Client: The target is a DUF1653 domain-containing protein from Parabacteroides goldsteinii: MKHTKEQIEEIRNLLLERELADRVLSSTKTKGKYYLVLNVARDTLNPKGERSIIYIALFGNYDIWVMPEDVFYGSRKVDGINYPMFDYAIEDDEAMDAILSWYDYNKERNNLGDNDDNLKQSW

The starting nanobody, numbered sequentially, is: EVQLVESGGGLVQAGGSLRLSCAASGSTIENRLVGWYRQAPGKQRVVVASIFRKGRIYYSNSVKGRFTISRDNAKNTVYLQMNSLKPEDTAVYYCWLIYDIALSYWGQGTQVTVSS

Modelled complex:
């Protein structure tokens, strides 16, 4: 844990207050891997079709990913047992720590201002 | 179809008590994040109390020690026991449930008015 218990409780409370508690996720496949749902998007070439979930990995290089909505909410079968792809992680102190680390990473990059831009929202 | 129906609101004098109930249908509340939010006139909606899926309970600082959230899984109902009520607690109280990832439901709200 890189952050204090006070910081962890502060970010958890903020997410609850902003109605974002359901956006913090853990992988059911890989322990300790956390994600944040950023948005839901439609395809301009198929605007009536299935939506995609835009989410960020709260580890590594903080890559932003896209996944079809049906796959995102779906299950995977392991030894005959169905598991959801993701689980809610608002209760996990490690997930809160990962969010705070992502915030710190972005703040440092923006202050330096000299590298590859974070994924800018453009259409 | 998931529905949340709040009840138990009303007018009460400062120092009094109320118990809010939220009856859920179309989904179980067991092993789900459930909670209460409130919205005072002219203010944005804020969290009051939550029961997390693993059973951890959160209270906002303004209600800690005075309010108690609980659930009865057999009745599929979430409760908010509100004691030592203050005029600042006057608001519409909303029940909230996470049903699925990025999908949550709200009740219609119940008015609580605390007179001084």

Consultant: Every structure and outcome here is computed, with no lab measurement behind it.

Client: Does the F52Y/Y58L design bind better than the starting parent?

Consultant: No, predicted binding declines. In the parent's CDR2, Phe52 rests against target Arg12, Leu16 and Glu91, and Tyr58 against Asn13 and Leu16. The edited binder cannot be placed reliably, so the cause is unclear.

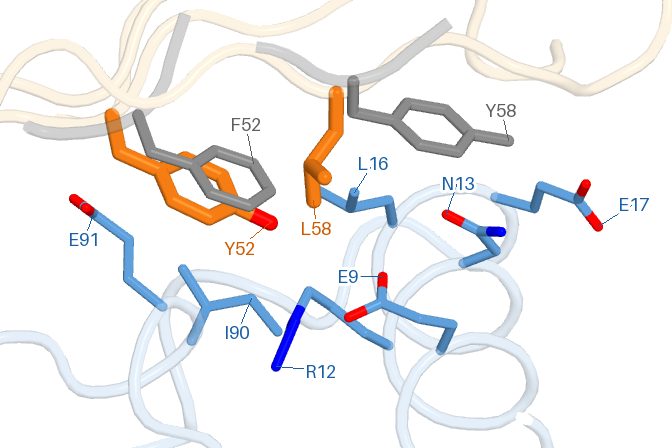
F52Y/Y58L near target Arg12, Asn13, Leu16 and Glu91, with old side chains gray, new ones orange and target residues blue. These views use one predicted model apiece and draw its polar contacts as dashes; the discussion ignores those that don't recur across predictions.

Client: If we make I101V/L103I, do we lose affinity?

Consultant: No, we gain a great deal of predicted affinity, and this becomes the parent. In CDR3, Val101 keeps isoleucine's contacts with target Leu25, Phe72, Phe86 and Tyr88, adds Asp87 and loses a backbone hydrogen bond to Tyr88. Ile103 meets target Tyr73 and bonds to Asp22 through its backbone, where leucine made little contact. The loop may seat better, though neither edit is isolated.

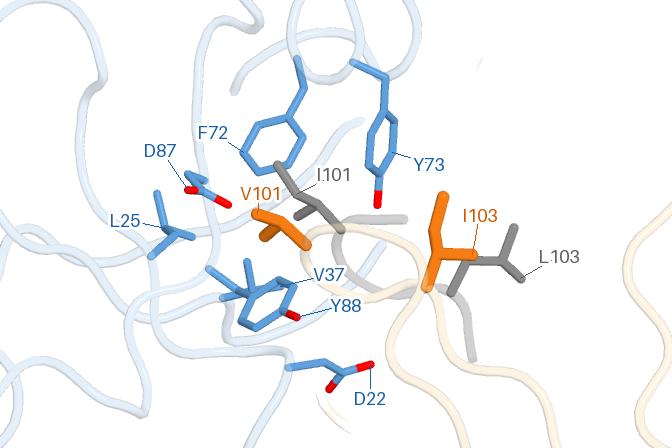
I101V/L103I with target Asp22, Leu25, Phe72, Tyr73 and Tyr88.

Client: How would binding shift with D100G/V101P?

Consultant: It is predicted to strengthen, giving a new parent. Gly100 gives up aspartate's contact with target Tyr73, and Pro101 retains only Phe86 and Asp87. However, binder Ala102 gains a backbone hydrogen bond to Tyr73, and Ser104 reaches target Asp22. Flexible glycine beside rigid proline may suit this turn.

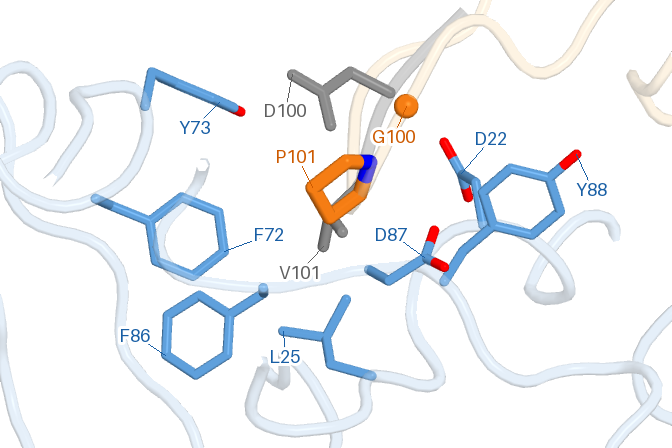
D100G/V101P with target Asp22, Tyr73, Phe86 and Asp87.

Client: Does R53N/I103M reduce binding?

Consultant: No, predicted binding holds, and the parent stays. Asn53 in CDR2 loses arginine's salt bridge to target Asp87 and hydrogen bonds to Tyr88, but still meets Glu91. Met103 stays against target Tyr73, and the backbones of binder residues 103 and 104 now bond to Asp22, perhaps offsetting the loss.

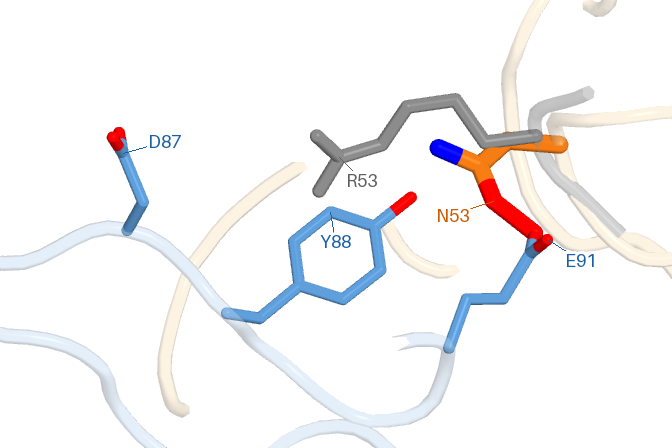
R53N with target Asp87, Tyr88 and Glu91.

Client: Does I98L/P101L improve affinity?

Consultant: No, predicted affinity drops sharply. Leu98 loses isoleucine's contact with target Ala21, Leu101 trades Asp87 for Tyr73, and binder Ala102 loses its hydrogen bond to Tyr73. Changing the branching and removing proline's constraint may unsettle CDR3.

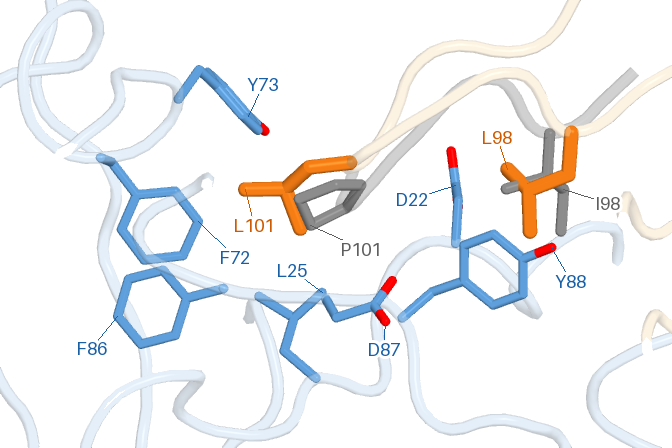
I98L/P101L with target Asp22, Tyr73, Phe86 and Asp87.

Client: Compared with the parent, is binding improved in the F52L/A102Y design?

Consultant: No, predicted binding declines steeply. Leu52 loses target Arg12. Tyr102 reaches target Arg23, Val37, Asn39, Val40 and Ile53, but gives up alanine's backbone bond with Asp22. The whole binder shifts, and its framework Tyr37 loses a hydrogen bond to target Leu16. The ring may be too bulky here.

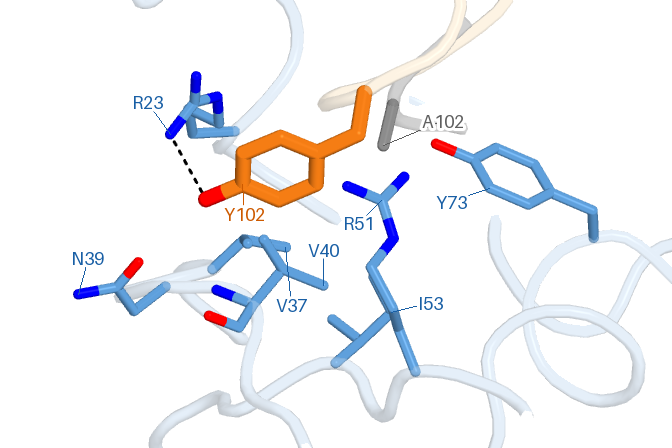
A102Y with target Arg23, Val37, Val40 and Ile53, the old binder laid onto the new pose.

Client: If we make F52L/A102L, do we lose affinity?

Consultant: Yes, predicted affinity falls, though less than with tyrosine. Leu102 keeps the backbone bonds to target Asp22 and Tyr73 while reaching Arg23, Val37 and Ile53. Only position 102 differs from the previous design, so leucine appears to fit better. Leu52 again misses target Arg12, which may explain the remaining deficit.

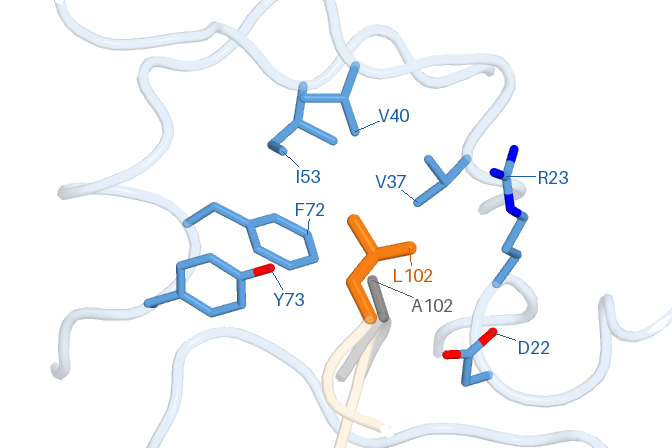
A102L with target Asp22, Arg23, Val37, Ile53 and Tyr73.

Client: How would binding shift with R56K/P101V?

Consultant: It is expected to weaken. Like arginine, Lys56 in CDR2 forms a salt bridge with target Glu9 and sits near the positive Arg12. Val101 touches more of the target than proline, yet binder Ala102 loses its bond to Tyr73 and Ser104 leaves Asp22. Proline's value may lie in positioning its neighbours.

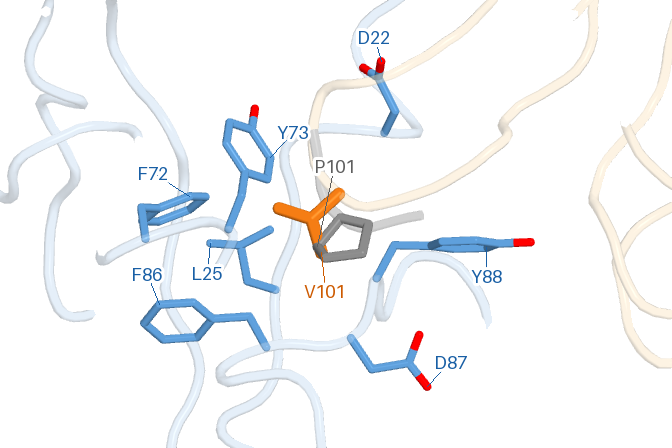
P101V with target Leu25, Phe72, Tyr73, Phe86 and Tyr88.

Client: Does I98V/A102L reduce binding?

Consultant: No, it increases predicted binding, and this is the new parent. Val98 drops target Ala21 but keeps Asp22 and Tyr88. Leu102 extends beyond alanine's reach into the largely hydrophobic patch of target Val37, Ile53, Phe72 and Tyr73. Filling it plausibly helps, and F52L may have masked that earlier, although Val98 could also contribute.

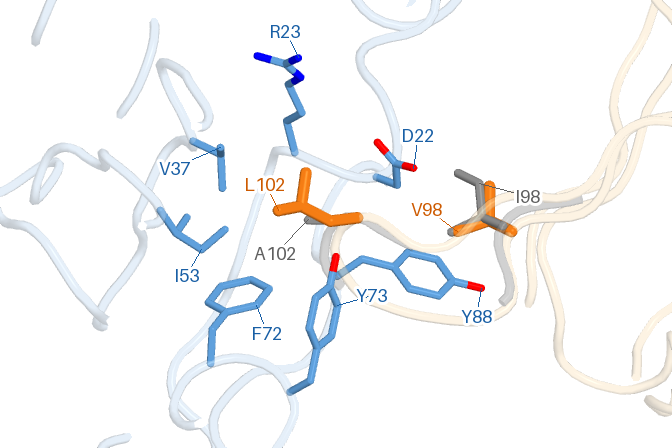
I98V/A102L with target Val37, Ile53, Phe72, Tyr73 and Tyr88.

Client: Does F52H/R53Y improve affinity?

Consultant: No, predicted affinity drops. Phe52 touches target Arg12, Leu16, Ile90 and Glu91, whereas the more polar His52 keeps only Glu91. Uncharged Tyr53 has no lasting contact, forfeiting arginine's salt bridges to target Asp87 and Glu91 and its hydrogen bonds to Tyr88.

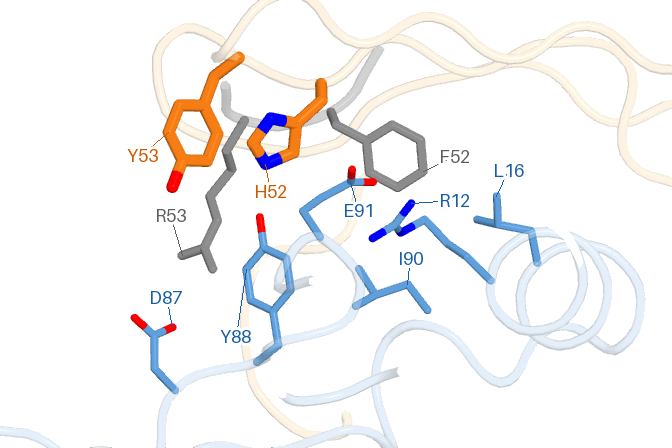
F52H/R53Y with target Leu16, Asp87, Tyr88, Ile90 and Glu91.

Client: Does the R32L/F52P design bind better than the parent?

Consultant: No, predicted binding declines greatly. Arg32 in CDR1 only grazes target Tyr88, and Leu32 has no stable contact. Pro52 keeps just Glu91, while binder Arg56 loses its salt bridge to target Glu9. Proline probably removes useful hydrophobic contact and may distort CDR2.

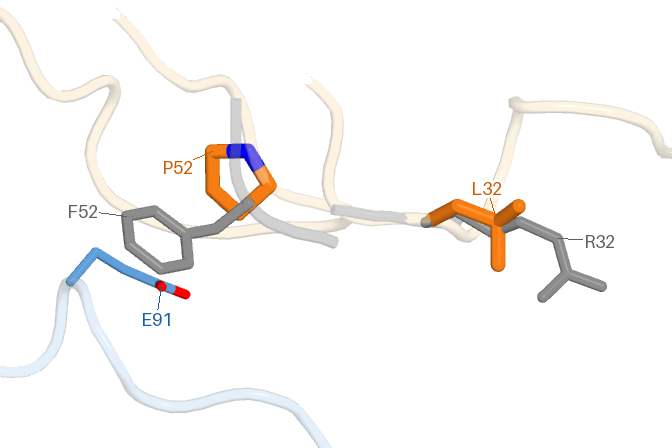
R32L/F52P with target Glu91, the old binder laid onto the new pose.

Client: If we make G100M/S104N, do we lose affinity?

Consultant: Yes, predicted affinity falls. Met100 adds contact with target Tyr73, and Asn104 hydrogen-bonds to Asp22 as serine does. But binder Pro101 loses target Phe86, and Arg53 loses its salt bridge to Glu91. A side chain at 100 may nudge the loop out of place.

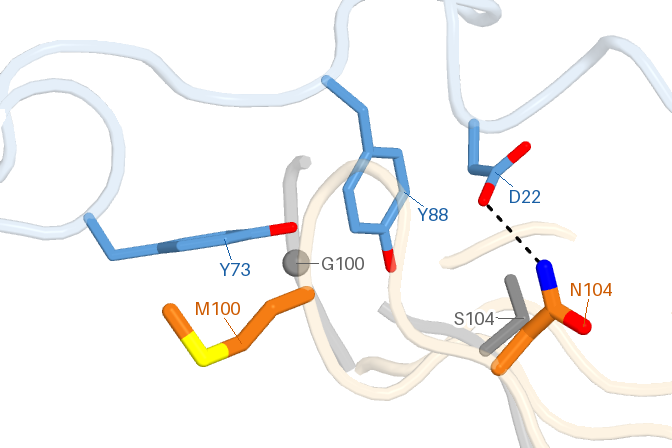
G100M/S104N with target Asp22, Tyr73 and Tyr88.

Client: How would binding shift with Y99L/I103Q?

Consultant: It is predicted to strengthen, so both edits carry forward. Leu99, like tyrosine, only brushes target Tyr88. Gln103 keeps the Tyr73 contact, and its backbone and that of binder Ser104 gain hydrogen bonds to target Asp22. These may help, though similar bonds accompanied R53N/I103M without a net gain.

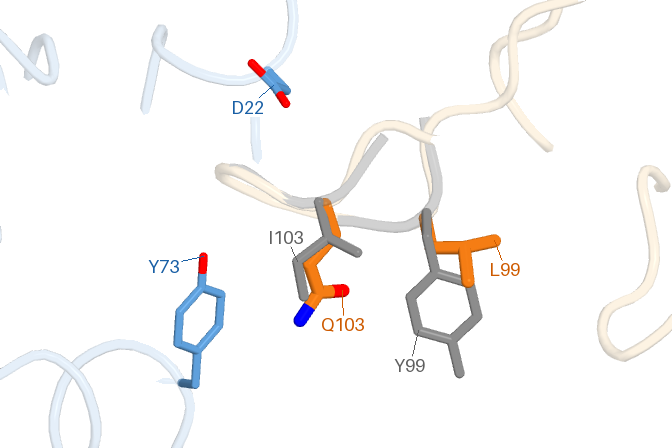
Y99L/I103Q with target Asp22 and Tyr73.

Client: Does R53N/L99A reduce binding?

Consultant: Yes, it reduces predicted binding. Asn53 loses the salt bridges to target Asp87 and Glu91, while Ala99 remains marginal near Tyr88. This time the backbone bonds from binder residues 103 and 104 to Asp22 also disappear, so there may be less to compensate for the missing arginine.

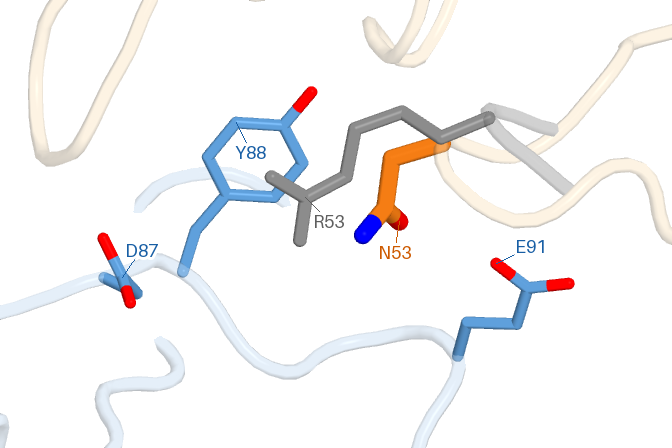
R53N with target Asp87, Tyr88 and Glu91.

Client: Does L33I/Q103L improve affinity?

Consultant: No, predicted affinity drops. Ile33 in CDR1 lies against target Tyr88, as leucine does. Leu103 keeps the backbone bond to target Asp22 but loses Tyr73. Binder Phe52 also loses target Arg12, and Arg53 a hydrogen bond to Tyr88, so the cost may be spread out.

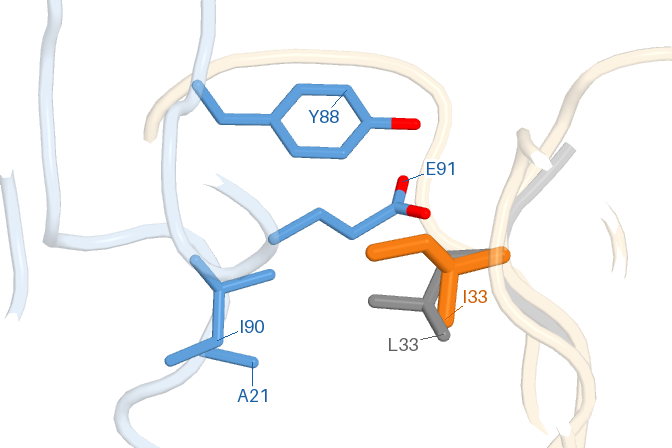
L33I with target Ala21, Tyr88, Ile90 and Glu91.

Client: Against the parent, is binding improved in the I57L/G100D design?

Consultant: No, predicted binding declines sharply. Position 57 in CDR2 has no lasting target contact either way, and Asp100, like glycine, only skims target Asp22 and Tyr88. Yet binder Leu102 and Ser104 lose backbone bonds to Tyr73 and Asp22, respectively. Aspartate may strain the turn or repel Asp22, though an indirect effect of Leu57 remains possible.

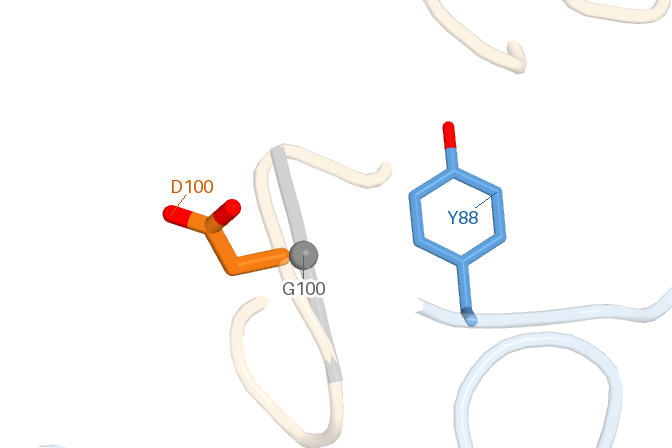
G100D with target Tyr88.

Client: Which design is best overall?

Consultant: The parent reached with Y99L/I103Q. It carries I98V/Y99L/D100G/I101P/A102L/L103Q relative to the start, all in CDR3, and is predicted to bind far better, with a confidently modelled interface.

Its sequence is: EVQLVESGGGLVQAGGSLRLSCAASGSTIENRLVGWYRQAPGKQRVVVASIFRKGRIYYSNSVKGRFTISRDNAKNTVYLQMNSLKPEDTAVYYCWLVLGPLQSYWGQGTQVTVSS

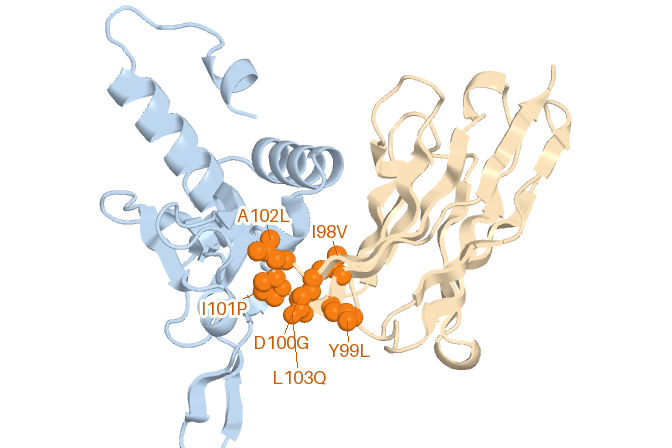
The final complex, with the target pale blue, the binder pale orange and side chains that differ from the start as orange spheres.

Client: What does this target want from a binder?

Consultant: The predictions favor a CDR3 with glycine at 100, proline at 101 against target Phe72, Phe86 and Tyr88, and a medium hydrophobic side chain, leucine, at 102 beside target Val37 and Ile53. Binder residues 102 to 104 should offer backbone hydrogen bonds to target Asp22, with Gln103 against Tyr73 and a compact Val98 against Tyr88.

In CDR2, they favor Phe52 on target Leu16 and Ile90, Tyr58 on Asn13 and Leu16, and positive charges at 53 and 56 facing target Asp87, Glu91 and Glu9. Framework Tyr37, Arg45 and Trp106 stay unedited around target Glu19.

They argue against replacing binder Phe52, Gly100 or Pro101, and against tyrosine at 102. Since the edits come in pairs, most of these preferences are inferences, and extra contacts alone do not reliably improve predicted binding.